The binder, a nanobody, covers a patch of helix and loop on a universal stress protein from Caenimonas. A loop with an exposed phenylalanine runs between two helical segments that carry leucines and a tryptophan, and a second loop lies alongside. All structures and changes in binding described here come from computational prediction, and none is measured in the laboratory.

Target sequence: MHFDRILVAFDGSPAAELGLREAVRLAQQHRGRLRLIHVMDELAWTNGFETAAAWLDDVQPRMRRAGEALLARGCAAAAAHGVAADSKLVAPTLDRVCEEVAREALAWPADLIVAGCESRTGMDRLLLGNEAEQIARHAPVPVLLVKDTSRHAPLAAFEISHSAKGTAS

Starting nanobody: QVQLVESGGGLVQAGGSLRLSCAASGSISRALLAGWYRQAPGKQRELVAAITRSGITNYADSVKGRFTISRDNAKNTVYLQMNSLKPGDTAVYYCNLLFVGRGSADSYWGQGTQVTVSS

Here is the predicted structure of the unmutated complex.
Amino acid sequence: MHFDRILVAFDGSPAAELGLREAVRLAQQHRGRLRLIHVMDELAWTNGFETAAAWLDDVQPRMRRAGEALLARGCAAAAAHGVAADSKLVAPTLDRVCEEVAREALAWPADLIVAGCESRTGMDRLLLGNEAEQIARHAPVPVLLVKDTSRHAPLAAFEISHSAKGTAS
Amino acid sequence: QVQLVESGGGLVQAGGSLRLSCAASGSISRALLAGWYRQAPGKQRELVAAITRSGITNYADSVKGRFTISRDNAKNTVYLQMNSLKPGDTAVYYCNLLFVGRGSADSYWGQGTQVTVSS
């Protein structure tokens, strides 16, 4: 299996930063390259009062500049680890994020998609975690979902090895 | 192109309630904003309530606590529940949808429904 062209879904969240970190590690090991994709999120930018003109003249340019800066930071992080990276900024769209990611995976093409996955609040499964799940569900290529490492008290698992001690080890 | 048809307006006494409906001819699920505006005689059209695609709501100060906006994406319908109506709420109420995408922003309006609140 080759990871020559890795597409990284990137929104700057902590989970997405972890995803980028793992994608860099894979690209280093396999001498691959990255493309970071960011789909602009108009929901994060609306105040609920915009006219069409205010949206086009004020909000959209600010949102575009922020997305460009975000991708530039992500690409610079990859480059600092010797990994070639470019980026794709996707304007606000009527399609879902997962559909835009899938479209880019086919067009570039990608042989792997990497996405951060929030390990989160079970009651909000339609929100943050669902985006990564929908990416995996609609992907035309293999997907690596990277979970937030904050769950990392490897407590009982290592104490479980104590319980196995009575037999063989 | 999306067509919007408002209904549920009418004459009501002060303190009463009405529920406005806005039926869309196409999907509203991707609309960034759905909103209700009103225009009283001699006044400019003003925003009454808006709801985002994710369900976050905004209200004009004059209606907070009395009006509730909702959207039903399955029925392609936007609602405005109006309680504790006052004569000052008398206006033509308009439904609006805002779609953004591909470098554009498209706004659609209904023809309006009259709400008259008598004292």
């Amino acid at each position: 299996m080759h990871f020559d062209r890795i597409l990284v879904a990137f929104d700057g969240s902590p989970a997405a930063e972890l995803g980028l970190r793992e994608a860099v590690r894979l690209a280093q090991q396999h001498r691959g390259r990255l493309r970071l994709i960011h789909v602009m999120d108009e929901l994060a930018w609306t105040n609920g009062f915009e006219t069409a003109a205010a949206w086009l003249d004020d909000v959209q340019p600010r949102m575009r500049r922020a997305g460009e800066a975000l991708l530039a930071r992500g690409c610079a992080a990859a480059a600092a680890h010797g990994v070639a990276a470019d980026s794709k900024l996707v304007a606000p769209t009527l399609d879902r994020v997962c559909e835009e990611v899938a479209r880019e995976a086919l067009a570039w093409p990608a042989d792997l998609i990497v996405a951060g996955c929030e390990s989160r609040t079970g009651m909000d499964r339609l929100l943050l975690g669902n985006e990564a799940e929908q990416i995996a569900r609609h992907a035309p290529v293999p997907v690596l979902l990277v979970k937030d490492t904050s769950r990392h008290a490897p407590l009982a698992a290592f104490e479980i090895s104590h319980s196995a001690k009575g037999t063989a080890s | 192109q999306v067509q919007l048809v408002e209904s549920g307006g009418g004459l009501v006494q002060a303190g009463g309630s009405l529920r406005l409906s806005c039926a869309a001819s196409g999907s509203i699920s991707r609309a960034l904003l759905a909103g209700w505006y009103r225009q009283a005689p001699g006044k400019q059209r003003e925003l009454v309530a808006a709801i985002t695609r994710s369900g976050i709501t905004n209200y004009a100060d004059s209606v907070k606590g009395r009006f509730t906006i909702s959207r039903d994406n399955a029925k392609n319908t936007v609602y405005l529940q109006m309680n504790s109506l006052k004569p000052g709420d008398t206006a033509v109420y308009y439904c609006n949808l805002l779609f953004v995408g591909r470098g554009s922003a498209d706004s659609y309006w209904g023809q309006g429904t009259q709400v008259t609140v008598s004292s």

Residues are numbered sequentially along each chain, with no antibody scheme. Each mutant is built on and compared with the parent sequence, meaning the best design up to that point.

## Mutant 1: p.Gly101Leu

In the binder's CDR3, p.Gly101Leu replaces a glycine that only grazes target Pro92 and Thr93. The mutant scores about level with the parent sequence, which is kept. The leucine rests against target Thr93 and Leu94, but this added contact brings no evident benefit here.

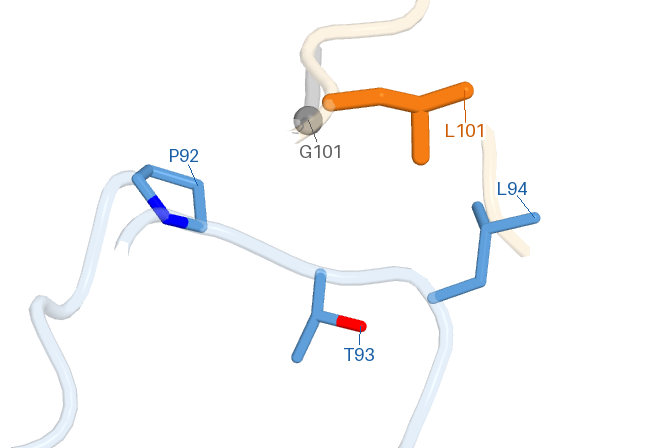
The p.Gly101Leu change, with the old residue in gray, the new side chain in orange and target Pro92, Thr93 and Leu94 in blue. Each close-up shows one of several predicted models, with close polar atoms joined by dashes; the description keeps to bonds found in a majority of the models.

## Mutant 2: p.Leu33Tyr

Binder Leu33, in CDR1, lies against target Gly48 and here becomes tyrosine. The modelled interaction gets much weaker, and the change is dropped. No reliable pose emerges, but a bulky ring may be hard to fit so close to the backbone of the target loop.

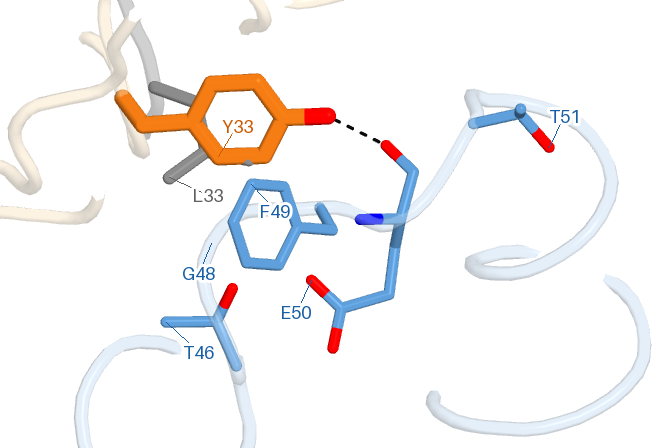
The p.Leu33Tyr change beside target Thr46, Gly48, Phe49, Glu50 and Thr51.

## Mutant 3: p.Leu98Ile and p.Arg102Lys

Both changes fall in CDR3, where Leu98 contacts target Ala52 and Arg102 shares a backbone-to-backbone hydrogen bond with target Pro92. The mutant comes out far behind in the prediction and cannot be placed with confidence. Lysine could in principle keep the backbone bond, and isoleucine's branching near the main chain might disturb packing, but neither change is tested alone.

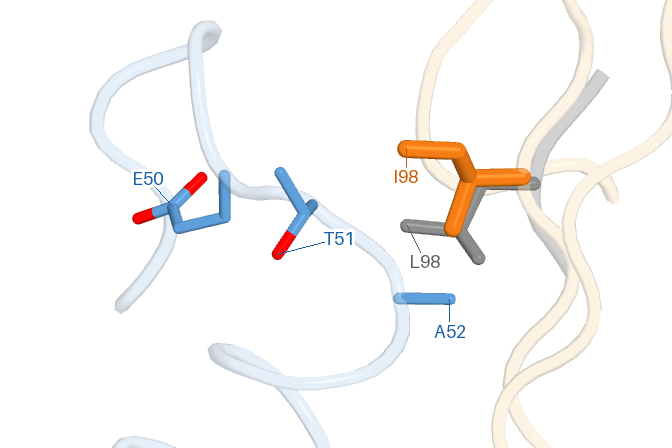
The p.Leu98Ile change with target Glu50, Thr51 and Ala52.

## Mutant 4: p.Leu33Met

Methionine takes the place of the CDR1 leucine that meets target Gly48. This mutant scores below the parent sequence, and its bound arrangement is uncertain. Flexibility may make methionine less disruptive than tyrosine, yet a longer nonpolar chain seems a poor match for this loop.

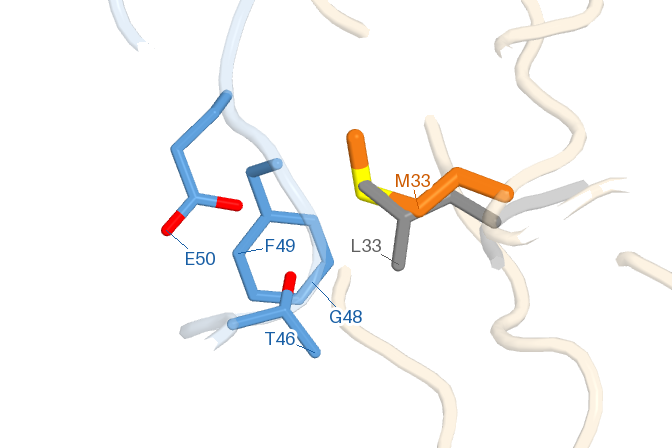
The p.Leu33Met change near target Thr46, Gly48, Phe49 and Glu50.

## Mutant 5: p.Ser54Gln and p.Leu98Gly

These changes lengthen CDR2 Ser54, which touches target Leu43, and remove the side chain of CDR3 Leu98, which touches target Ala52. The result scores far below the parent sequence, with no dependable model of the complex. Glycine probably gives up packing and loosens CDR3, while glutamine could crowd the target helix. Either or both may be responsible.

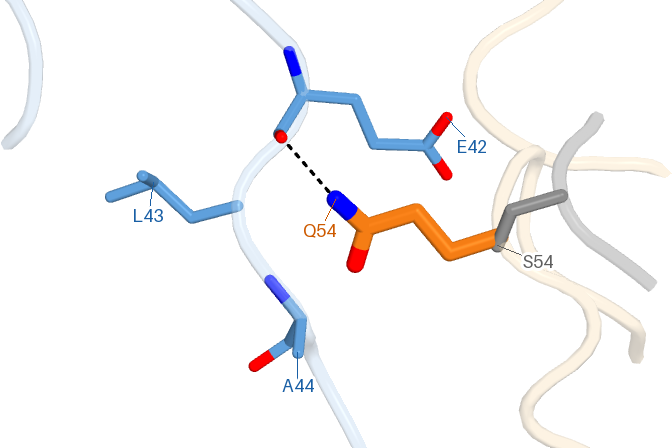
The p.Ser54Gln change next to target Glu42, Leu43 and Ala44.

## Mutant 6: p.Ala105Met

The CDR3 alanine replaced by p.Ala105Met sits against Ala52, Trp55 and Leu56 on a target helix. In the prediction, the mutant falls far behind. Its contacts cannot be assigned reliably, but the alanine methyl group likely fills the available space, leaving no room for methionine despite the hydrophobic surroundings.

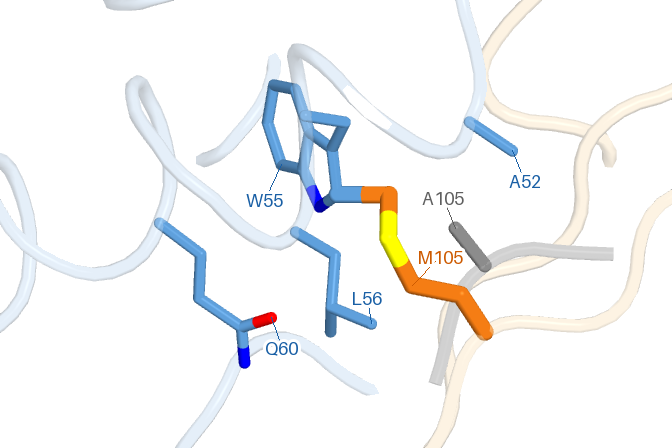
The p.Ala105Met change among target Ala52, Trp55, Leu56 and Gln60.

## Mutant 7: p.Ala50Asn and p.Arg53Phe

This pair alters CDR2, where Ala50 brushes target Gly48, and Arg53 forms a salt bridge with target Glu42 while leaning on Leu43. The modelled interaction becomes much weaker, and no trustworthy pose is found. Phenylalanine cannot pair with the glutamate's charge, which is a plausible cause, although the larger, polar residue at position 50 may contribute.

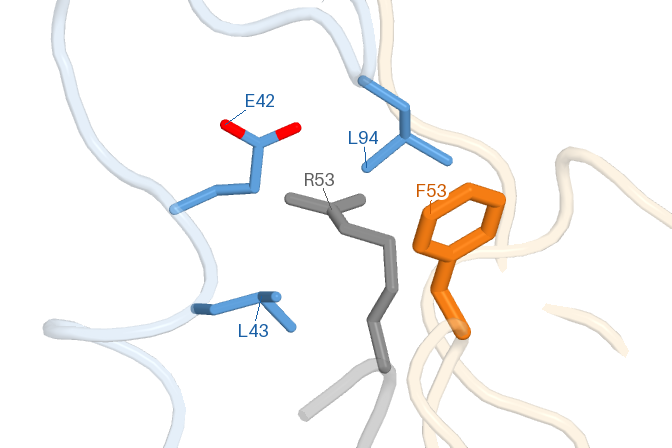
The p.Arg53Phe change with target Glu42, Leu43 and Leu94.

## Mutant 8: p.Leu33Asn

With p.Leu33Asn, an amide replaces the nonpolar CDR1 side chain lying on target Gly48. The mutant scores above the parent sequence and takes its place. Asn33 keeps the Gly48 contact and adds hydrogen bonds to target Thr46 and Glu50, while binder Ala50 settles against Gly48. Asparagine resembles leucine in shape but can donate and accept hydrogen bonds. It therefore seems to satisfy the loop's polar groups without the added length of methionine or the bulk of tyrosine.

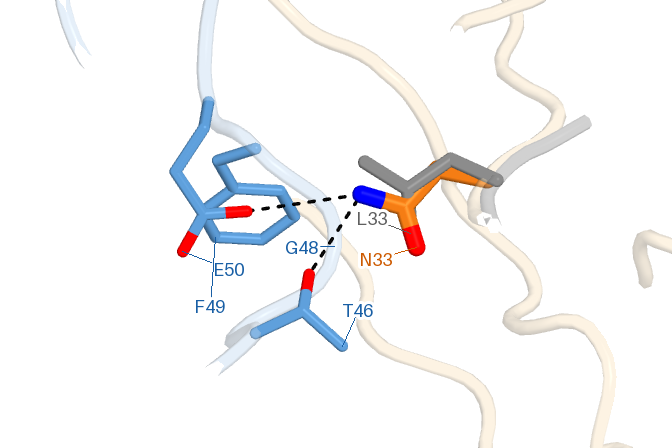
The p.Leu33Asn change facing target Thr46, Gly48, Phe49 and Glu50.

## Mutant 9: p.Asn33Asp and p.Ser104Trp

Aspartate replaces binder Asn33, the hydrogen-bonding partner of target Thr46 and Glu50, and tryptophan replaces CDR3 Ser104, which lightly touches target Leu56 and Gln60. The pair comes out far behind in the prediction, without a credible bound structure. Aspartate lacks the amide's donor group and would bring negative charge near Glu50. The large tryptophan could also interfere, so the cause remains open.

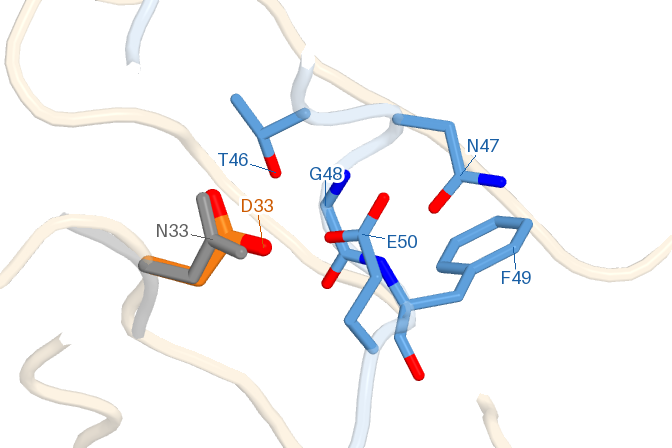
The p.Asn33Asp change, laid onto the pose of the parent sequence, with target Thr46 through Glu50.

## Mutant 10: p.Leu32Tyr and p.Thr52Ser

The changes affect CDR1 Leu32, nestled among target Glu42, Leu43, Thr46 and Trp55, and CDR2 Thr52, in marginal contact with target Leu43, Thr46 and Gly48. Together they score far below the parent sequence and leave the pose unresolved. Crowding by tyrosine in an enclosed site is a reasonable guess, though an effect of the serine cannot be excluded.

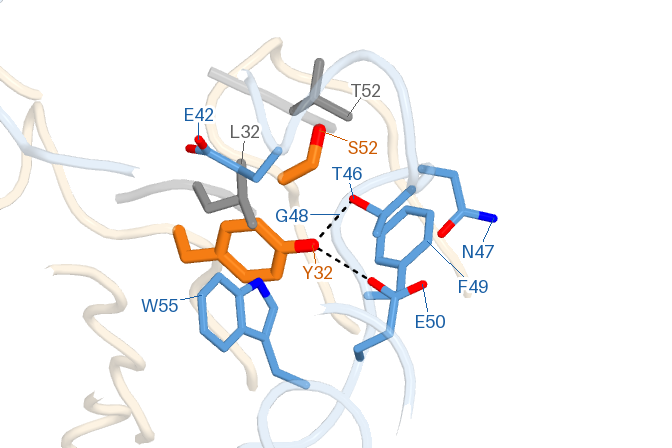
The p.Leu32Tyr and p.Thr52Ser changes with target Glu42, Thr46 through Glu50, and Trp55.

## Mutant 11: p.Ser107Pro

Near the end of CDR3, proline replaces a serine that just reaches target Ala52. The modelled interaction gets weaker, so the parent sequence stands. Pro107 fits against Ala52, binder Thr52 meets target Gly48, and binder Asn33 gains hydrogen bonds to the backbone of target Gly48 and Glu50. However, Asn33 loses its bond to target Thr46, and binder Leu32 loses its packing with target Glu42 and Leu43. The rigid proline may shift the binder in a way that costs more than it gains.

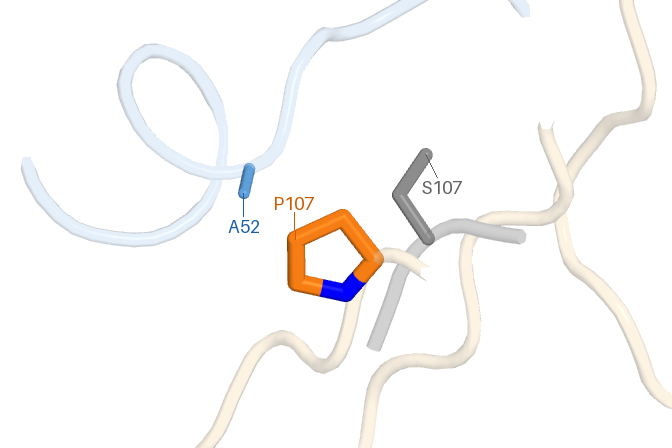
The p.Ser107Pro change beside target Ala52.

## Mutant 12: p.Gly103Asp and p.Ser107Asp

Aspartates enter CDR3 at Gly103, which skims target Leu56 and Gln60, and at Ser107, which skims target Ala52. The mutant comes out ahead in the prediction, and both changes are carried forward. Asp107 lies against target Thr51 and Ala52 and hydrogen-bonds to the Ala52 backbone. Asp103 makes only light contact with target Leu56, Gln60 and Arg64. Binder Arg102 trades its backbone bond with target Pro92 for one to Gln60 and also meets Ala91. A carboxylate suits an exposed backbone amide near the start of a helix, and Asp103 may be attracted to Arg64, but the gain cannot be assigned to either change alone.

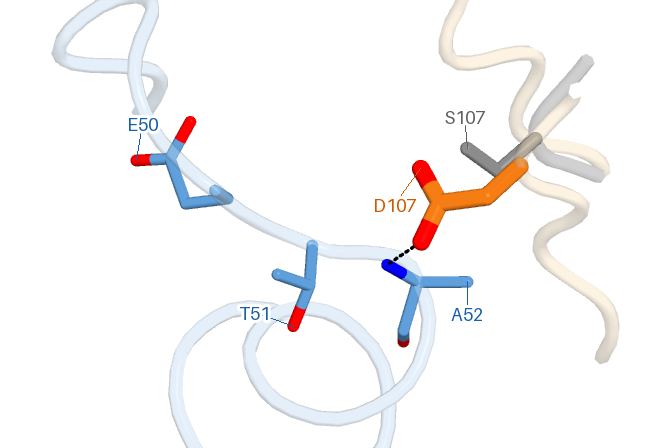
The p.Ser107Asp change with target Glu50, Thr51 and Ala52.

## Mutant 13: p.Gly101Leu

The p.Gly101Leu change is now made in a parent sequence carrying Asn33, Asp103 and Asp107, where the glycine lightly touches target Gln60 and Pro92. The modelled interaction gets stronger, and the leucine is retained. It again rests on target Thr93 and Leu94. Binder Arg102 regains its backbone bond with target Pro92, giving up the one to Gln60. Binder Val100 shifts from target Glu42 to Pro92, and binder Arg30 gains a hydrogen bond to the target Leu94 backbone. The same change is neutral in mutant 1, so its value appears to depend on the intervening changes, perhaps through how they position CDR3.

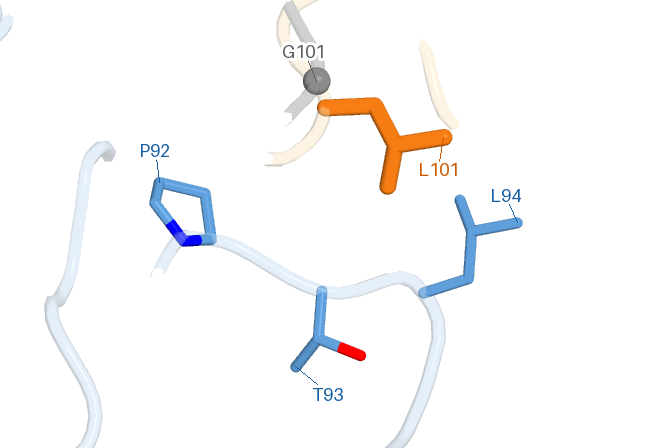
The p.Gly101Leu change alongside target Pro92, Thr93 and Leu94.

## Mutant 14: p.Asn33Gly and p.Asn58Leu

This mutant replaces CDR1 Asn33, which bonds to target Thr46 and Glu50 and covers Gly48, and CDR2 Asn58, which bonds to the target Asn47 backbone and touches Phe49. It scores far below the parent sequence. Gly33 scarcely reaches Gly48, and Leu58 keeps the Phe49 contact without the hydrogen bond. Losing polar anchors along the same loop likely explains the drop, though the share of each change is unknown.

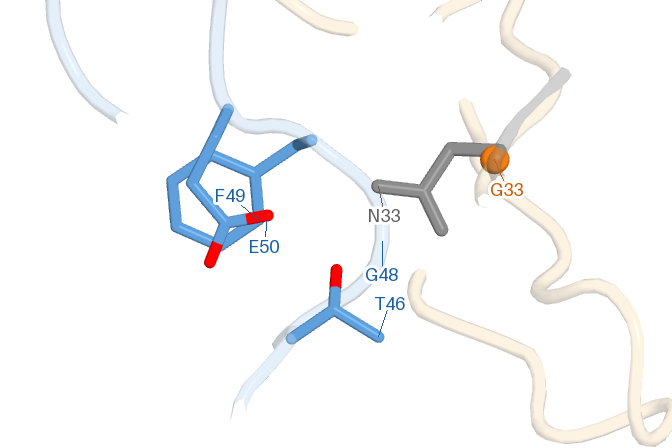
The p.Asn33Gly change near target Thr46, Gly48, Phe49 and Glu50.

## Mutant 15: p.Leu32Lys

Lysine replaces the CDR1 leucine surrounded by target Glu42, Leu43, Thr46 and Trp55. The mutant comes out far behind in the prediction, and its placement on the target is uncertain. Although Glu42 offers an opposite charge, the site seems to favor compact nonpolar packing, which would also fit the result for the mutant containing p.Leu32Tyr.

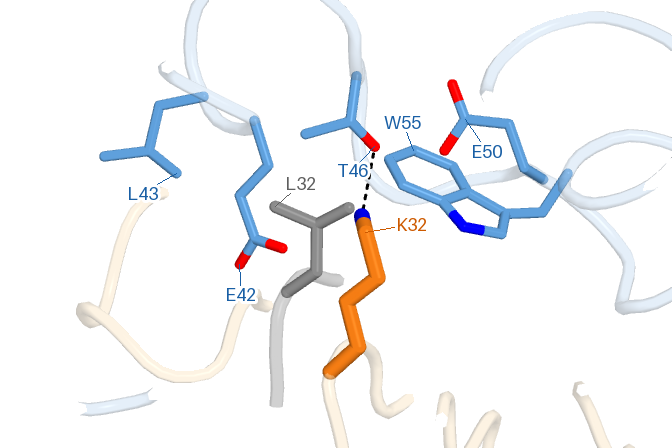
The p.Leu32Lys change among target Glu42, Leu43, Thr46, Glu50 and Trp55.

## The resulting design and the target's preferences

The best design is mutant 13, which carries p.Leu33Asn, p.Gly101Leu, p.Gly103Asp and p.Ser107Asp. It scores far above the starting nanobody, and its interface is predicted with confidence. In the final model, binder Asp103 forms a salt bridge with target Arg64.

Final sequence: QVQLVESGGGLVQAGGSLRLSCAASGSISRALNAGWYRQAPGKQRELVAAITRSGITNYADSVKGRFTISRDNAKNTVYLQMNSLKPGDTAVYYCNLLFVLRDSADDYWGQGTQVTVSS

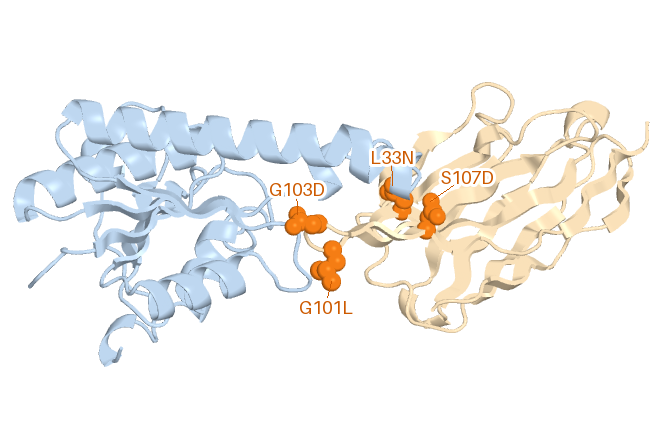
The whole final complex, with the target in pale blue, the binder in pale orange and the side chains that differ from the start as orange spheres.

The predictions favor a binder that meets the target loop from Thr46 to Glu50 with compact, neutral hydrogen-bonding groups. Asparagine at binder position 33 has the most direct support. Binder Asn58 and framework Tyr37 bond to the same loop's backbone, and framework Leu47 covers target Phe49, although the framework positions are untested.

Against the helices, the models favor closely fitting nonpolar side chains, with leucine at binder positions 32 and 98 and alanine at 105. Binder Arg53 and Asp103 complement target Glu42 and Arg64, and binder Asp107 engages the target Ala52 backbone. Support for these charged residues and for Leu98 comes from paired changes. Binder Leu101 helps cover target Thr93 and Leu94, next to the backbone bonds made by binder Arg30 and Arg102, but its predicted benefit appears only in the background containing the other retained changes.

The predictions disfavor longer or bulkier side chains at binder positions 33 and 105, lysine at 32 and proline at 107. Less directly, they argue against an aromatic ring at 32, replacing Leu98, removing the charge at 53 or giving up the amides at 33 and 58.